The target is a DUF736 domain-containing protein.

Target sequence: MSTIGIFTANADGSFTGDIDTLALKLKKVQIRPVADKASDNHPDYRITCGKANLGAAWLKTSKEGKVYRSVRLDDPSFGRPIDAILIEMDKVETMIWSRSNGSRED

Starting nanobody, numbered sequentially along the chain: QVKLEESGGGLVQAGGSLRLSCAASGSTSNILEIGWFRQAPGKEREFVADIFIVLGKPYYADSVKGRFTIYRDNYKNTVYLQMNSLKPEDTAVYYCNAVLFPGGSDYWGQGTQVTVSS

Folding the sequences together gives this model.
Amino acid sequence: MSTIGIFTANADGSFTGDIDTLALKLKKVQIRPVADKASDNHPDYRITCGKANLGAAWLKTSKEGKVYRSVRLDDPSFGRPIDAILIEMDKVETMIWSRSNGSRED
Amino acid sequence: QVKLEESGGGLVQAGGSLRLSCAASGSTSNILEIGWFRQAPGKEREFVADIFIVLGKPYYADSVKGRFTIYRDNYKNTVYLQMNSLKPEDTAVYYCNAVLFPGGSDYWGQGTQVTVSS
């Protein structure tokens, strides 16, 4: 429901962009492919900001056939991990977040 | 782990309606997509309808567009499939499917039978 970042897809398969929320202002965030995946559950991408490891992403295809990335951001300064998607909207790679209403918070 | 339980199937005359329910329990806060597939006897399982939770957008197979509506209850972890103008070709076992953050693991229900008589 909320756009939290705008990214540019690079020729090498990586993405570069900014994350901008009320409390989180990150410039030049890098989403880079991981070589030599050990298993299907292993991330397809690592996410960094400068030298800080910010999280991971997984390459997915939606049921309608649209390619996107499932994103998890986690840092000691966060109260909990941030789950989002990175998806092309109007020809722009957009990181989108929405509040979960599940019965359990893990 | 997420558990999915389908209900609402049954026998109905062609042109009739049914509403299927999929109740999700367990670690449900991380659901990325949830929806319905169906499998008729002797056929492969096929996509019916899906909700992409982050976008709040429903998606439908062409064969059900305009007849079926998928929606969820924001207060419960339950997804509904309203099936109108049912045809004998809609006869199948209907399965609920959920995909979870972060890695996108799939979870399936046991299925509920829908039989449409002509």
């Amino acid at each position: 429901m909320s756009t939290i970042g705008i990214f540019t897809a690079n020729a090498d398969g990586s993405f570069t962009g900014d994350i901008d929320t009320l409390a989180l202002k990150l410039k030049k965030v890098q989403i880079r492919p991981v070589a030599d995946k050990a298993s299907d559950n292993h991330p397809d991408y690592r996410i960094t900001c400068g030298k800080a490891n910010l999280g991971a992403a997984w390459l997915k295809t939606s049921k309608e056939g649209k390619v996107y990335r499932s994103v998890r951001l986690d840092d000691p300064s966060f109260g909990r991990p941030i789950d989002a998607i990175l998806i092309e909207m109007d020809k722009v790679e957009t990181m989108i977040w929405s509040r979960s209403n599940g019965s359990r918070e893990d | 782990q997420v558990k999915l339980e389908e209900s609402g199937g049954g026998l109905v005359q062609a042109g009739g309606s049914l509403r299927l329910s999929c109740a999700a329990s367990g670690s449900t806060s991380n659901i990325l997509e949830i929806g319905w597939f169906r499998q008729a006897p002797g056929k492969e399982r096929e996509f019916v309808a899906d909700i992409f939770i982050v976008l709040g957008k429903p998606y439908y197979a062409d064969s059900v567009k305009g007849r079926f509506t998928i929606y969820r209850d924001n207060y419960k972890n339950t997804v509904y499939l309203q099936m109108n103008s049912l045809k004998p070709e809609d006869t199948a076992v209907y399965y609920c499917n959920a995909v979870l953050f972060p890695g996108g693991s799939d979870y399936w229900g046991q299925g509920t039978q829908v039989t449409v008589s002509s």

Every structure and binding effect here is a computed prediction, not a measurement.

The binder's E33, in CDR1, rests against target S62 and hydrogen-bonds to Y68 and the backbone of K63. Is E33K predicted to improve on the starting design?

Result: No, it is a large step backward. No reliable pose emerges. Lysine cannot accept hydrogen bonds as glutamate does, and its positive charge probably clashes with that of target K63.

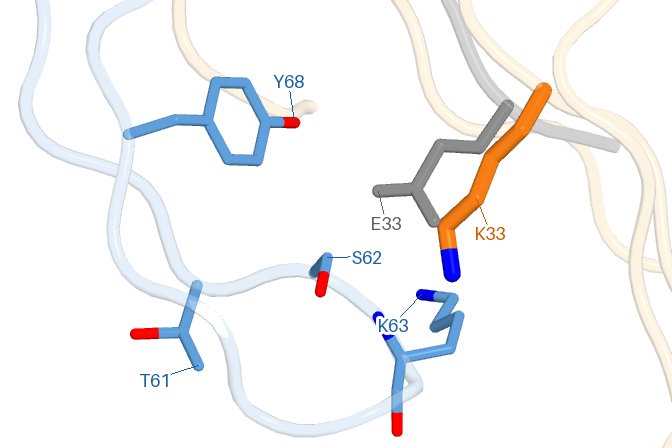
E33K overlaid on the earlier pose near target S62, K63 and Y68, with the old side chain gray, the new one orange and target residues blue. Dashes in these pictures mark polar contacts in a single prediction; only those that persist from model to model count as bonds in the text.

Next door, binder L32 leans on target Y68. Would L32W be expected to bind better or worse than the starting design?

Result: Far worse. The complex cannot be placed with confidence. Tryptophan keeps the hydrophobic character, but its broad, rigid ring may not fit where leucine does.

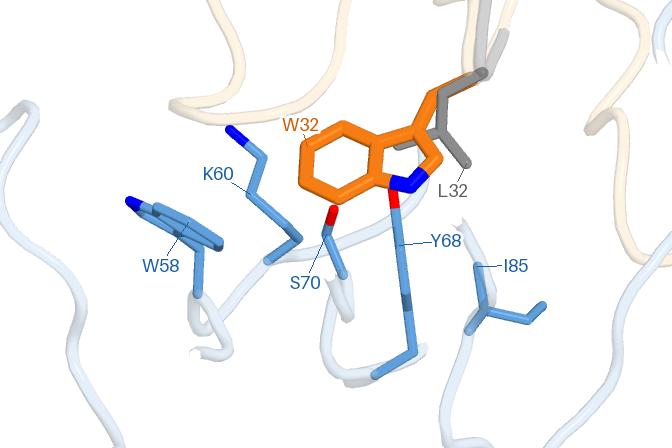
L32W overlaid on the earlier pose near target W58, K60, Y68, S70 and I85.

In CDR2, binder Y59 lies against target E64. True or false: Y59L weakens predicted binding.

Result: True, and severely. The binding arrangement becomes uncertain. Leucine is shorter and lacks tyrosine's flat face and hydroxyl, so it probably covers this polar patch poorly.

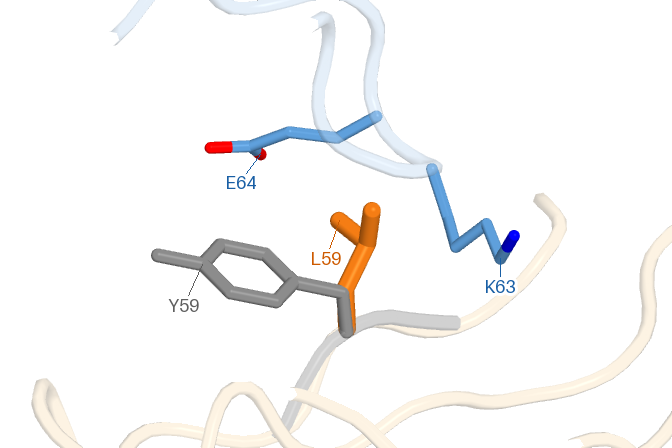
Y59L overlaid on the earlier pose near target K63 and E64.

Binder F52, also in CDR2, nestles against target Y68 and I85. Is the F52Y design modelled to bind more tightly or more loosely?

Result: Much more loosely. Again, no dependable pose appears. The only addition is a hydroxyl, which may be crowded or buried without a hydrogen-bonding partner.

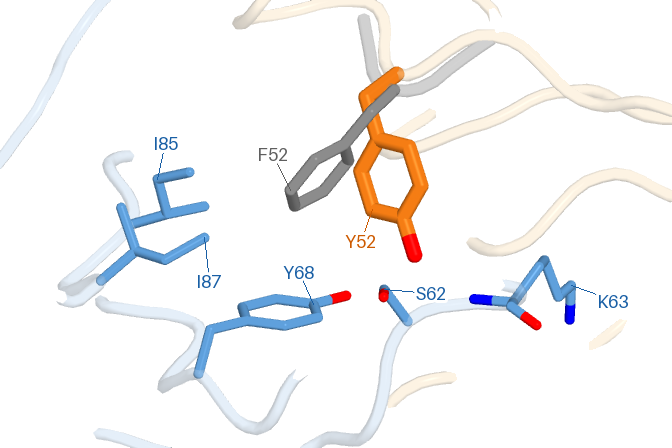
F52Y overlaid on the earlier pose near target Y68, I85 and I87.

In CDR3, binder P102 contacts target W58 and R72, and its backbone hydrogen-bonds to S70. Is P102S a predicted improvement?

Result: Yes, and it becomes the working design. Serine keeps the W58 contact, leaves R72 and moves its backbone bond to target K60. Binder L32 gains contact with K60 and S70, and binder S29 with target G102. Meanwhile, binder F101 leaves I85, G104 loses its backbone bond to K60, and binder D106 loses its salt bridge to K63. Removing proline's ring frees the backbone, which may let the loop settle more comfortably.

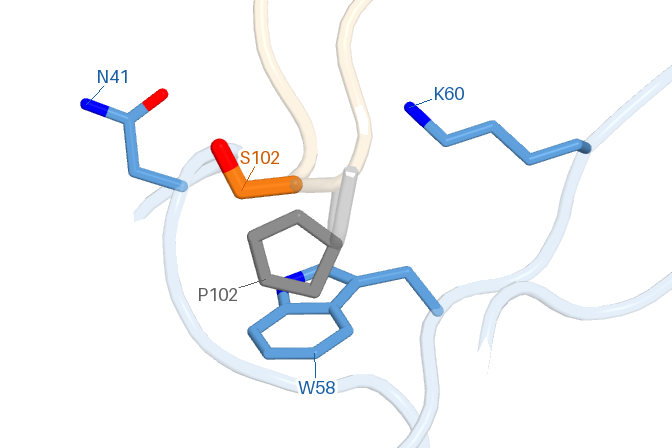
P102S near target N41, W58 and K60, with the old binder overlaid on the new pose.

Binder I53, in CDR2, only grazes target N101. Would I53Y be expected to bind better or worse than the working design?

Result: Worse. Tyrosine merely brushes target S98. Although binder G103 gains a backbone bond to K60, binder L32 loses S70, and E33 loses both S62 and its bond to the K63 backbone. The larger ring seems to unsettle neighboring contacts.

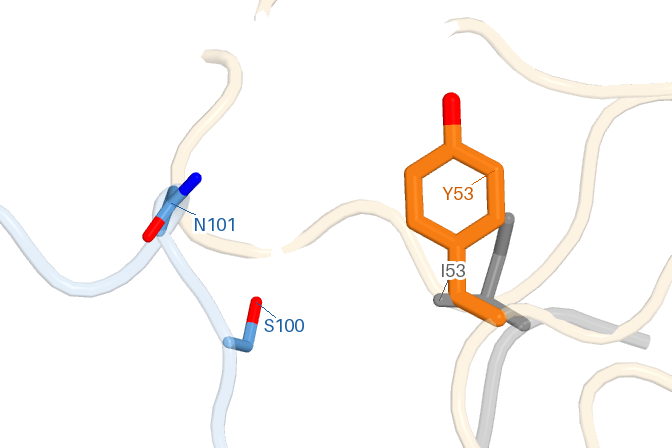
I53Y near target S100 and N101.

Binder S102 now touches target W58 and bonds through its backbone to K60. True or false: S102G weakens predicted binding.

Result: False, it strengthens it, and the working design now carries G102. Glycine gives up W58 but makes backbone hydrogen bonds to both K60 and S70. Binder F101 regains I85, while the contacts that L32 and S29 gained with P102S disappear. The progression from proline to serine to glycine suggests that backbone freedom matters more here than side-chain packing.

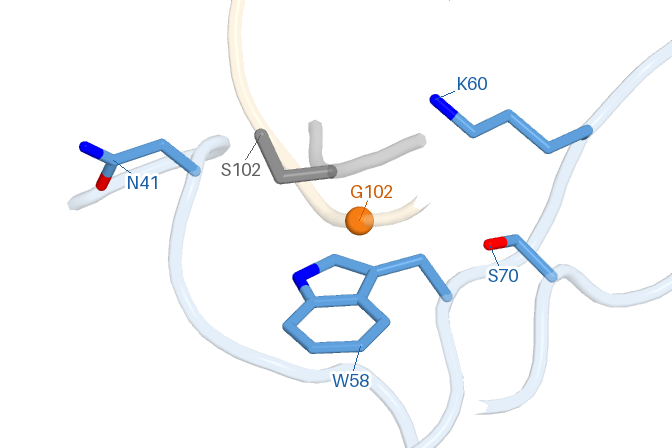
S102G near target N41, W58, K60 and S70.

Binder S105, in CDR3, has no lasting contact with the target. Is S105Q modelled to bind more tightly or more loosely than the working design?

Result: Neither, so serine stays. Glutamine finds no steady partner either, and probably remains in solvent. Binder F101 loses target I85 at no evident cost.

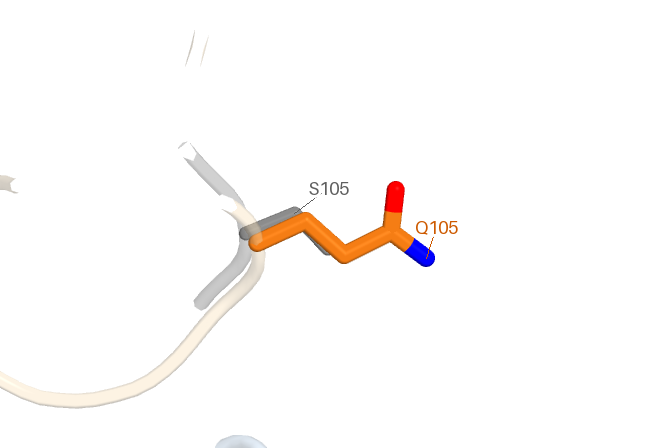
S105Q, with no target residue close enough to draw.

Binder N30, in CDR1, lightly brushes target R72 and D83. Is N30H a predicted improvement on the working design?

Result: No, it is on par and is not kept. Histidine skims the same residues. Being mostly uncharged at neutral pH, it probably offers them little more than asparagine does.

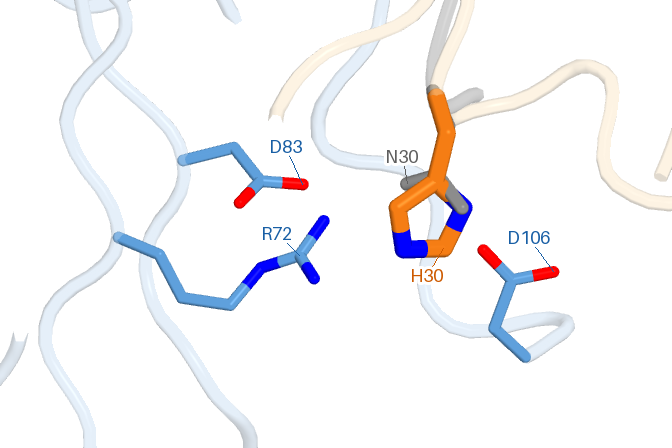
N30H near target R72, D83 and D106.

Binder L55, in CDR2, sits against target M1 and I85. Would L55W be expected to bind better or worse than the working design?

Result: Far worse. Tryptophan keeps M1 and trades I85 for I87, M89 and I96, while binder L32 picks up K60 and F101 picks up S70. These added contacts do not explain the decline, though the bulky ring may strain the fit.

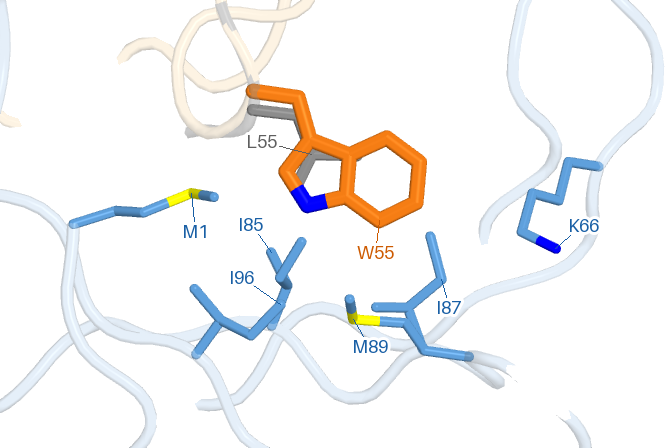
L55W near target M1, I85, I87, M89 and I96.

Binder G104, in CDR3, makes only glancing contact with target N41. True or false: G104T weakens predicted binding.

Result: True. Threonine just grazes target K60, and binder E33 gains a bond to the K63 backbone. The contacts give no clear cause, but a branched side chain may restrict a bend that glycine allows.

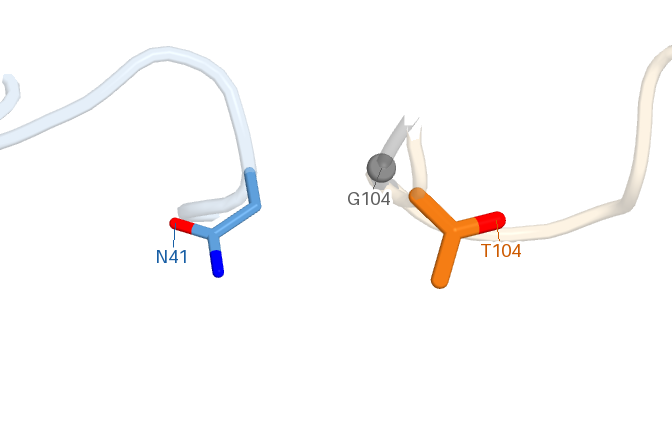
G104T near target N41.

Binder S29, in CDR1, skims target S100 and S103. Is S29D modelled to bind more tightly or more loosely than the working design?

Result: Neither, and serine is retained. Aspartate only brushes S100, and binder F101 loses I85. The new charge apparently finds no partner.

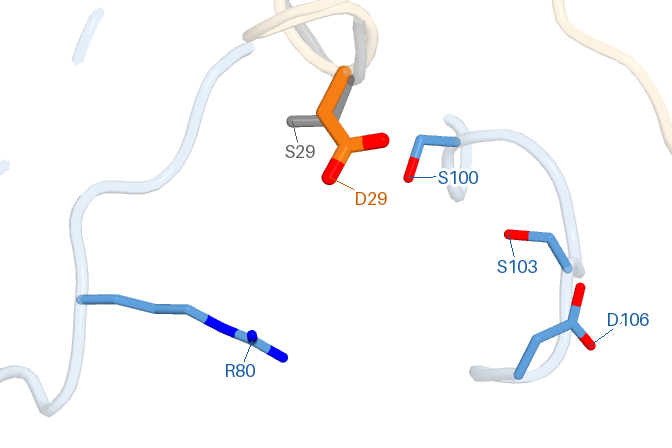
S29D near target R80, S100, S103 and D106.

Binder G103, in CDR3, lies at the fringe of target N41 and W58. Is G103W a predicted improvement on the working design?

Result: No, it is a step backward. Tryptophan rests on target D40 and N41 and hydrogen-bonds to the D40 backbone. Binder E33 also gains a bond to the K63 backbone, and V54 reaches S98. These gains leave the result unexplained, though losing glycine's flexibility may outweigh them.

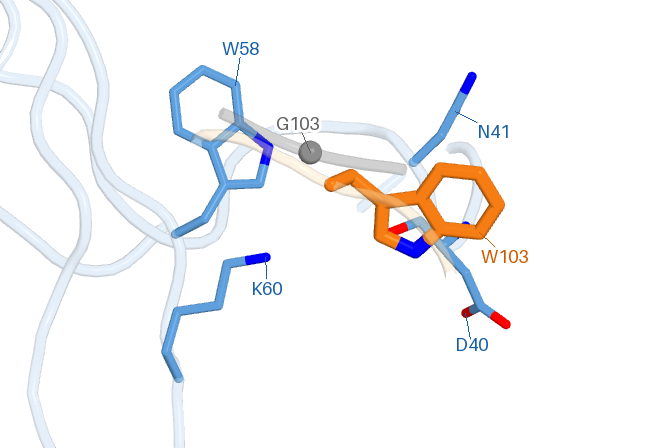
G103W near target D40, N41, W58 and K60.

Binder N30 still sits loosely beside target R72 and D83. Would N30K be expected to bind better or worse than the working design?

Result: Better, so K30 joins G102 in the working design. Lysine forms a salt bridge with D83, which seems to outweigh both the nearby positive charge of R72 and the loss of binder F101's contact with I85. Its reach and full charge probably supply what asparagine and histidine lack.

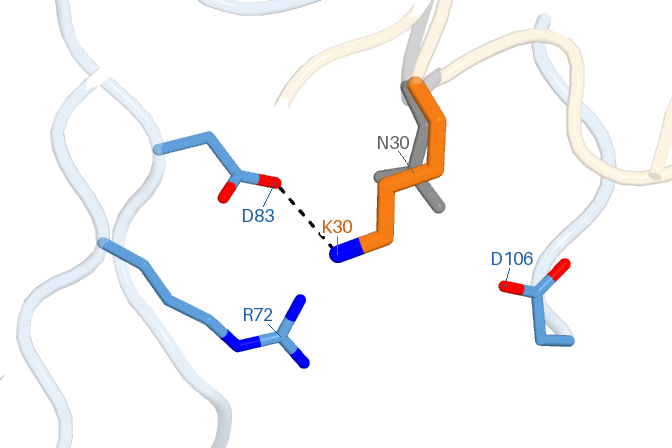
N30K near target R72, D83 and D106.

With K30 in place, binder L55 rests on target M1 alone. True or false: L55W weakens predicted binding in this setting.

Result: True, though the drop is smaller than before. Tryptophan touches M1, I87 and I96, and binder F101 regains I85. Once again the extra contact brings no benefit, suggesting that leucine's size suits this spot better.

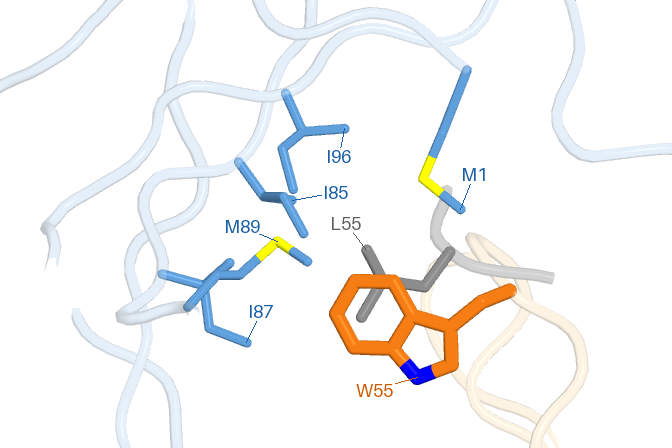
L55W in the K30 design, near target M1, I85, I87, M89 and I96.

In the same working design, binder S29 remains at the edge of target S100 and S103. Is S29D modelled to bind more tightly or more loosely here?

Result: Neither, so it is not adopted. Aspartate grazes target R80 and S100 without forming a salt bridge, and is probably too exposed to matter.

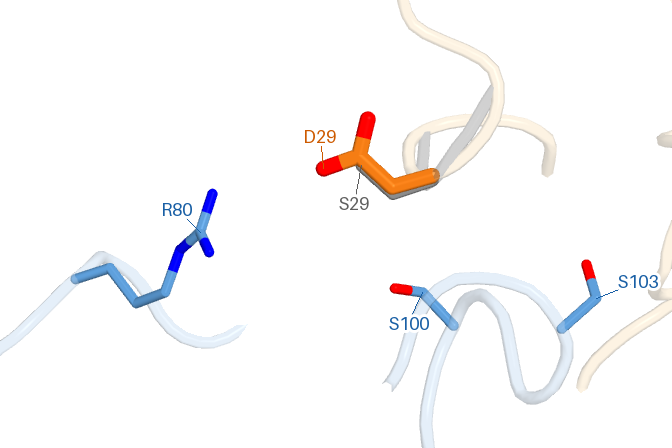
S29D in the K30 design, near target R80, S100 and S103.

The best design carries N30K and P102G, and is predicted to bind far better than the starting nanobody, with a confidently modelled interface.

Final sequence: QVKLEESGGGLVQAGGSLRLSCAASGSTSKILEIGWFRQAPGKEREFVADIFIVLGKPYYADSVKGRFTIYRDNYKNTVYLQMNSLKPEDTAVYYCNAVLFGGGSDYWGQGTQVTVSS

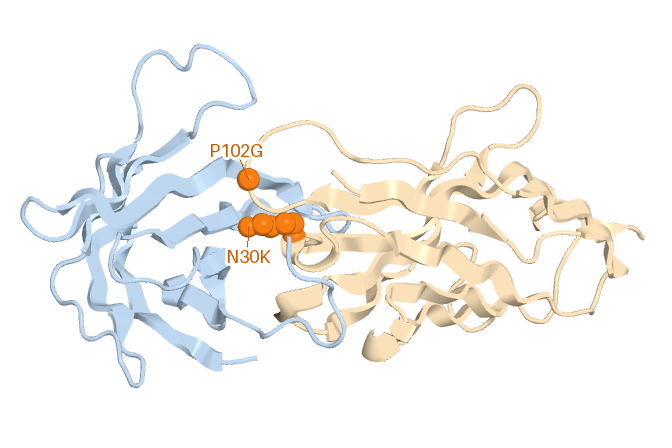
The final complex, with the target pale blue, the binder pale orange and the mutated positions shown as orange spheres.

The predictions favor a binder that fits closely around target K63, Y68 and I85. That means glutamate at binder position 33, which ends up salt-bridged to K63 and hydrogen-bonded to Y68, leucine at 32 against Y68, phenylalanine at 52 against Y68, I85 and I87, and tyrosine at 59 over K63 and E64. Binder F37, F47 and D50 also surround K63, V54 covers I85 and I96, and F101 lies on D83 and A84, although none of these is tested by mutation.

In CDR3, the predictions favor glycines at 102 to 104, with the binder's backbone hydrogen-bonding to target K60, S70 and N41. In CDR1, they favor a long, positive side chain at 30 to pair with target D83. Binder positions 29 and 105 tolerate the polar replacements tried, without gain.

The changes to avoid are reversing the charge at binder position 33, adding a hydroxyl at 52, trading the ring at 59 for leucine, placing larger aromatics at 32, 53 or 55, and restricting the CDR3 glycines. On this target, extra contact alone is a poor guide to predicted binding.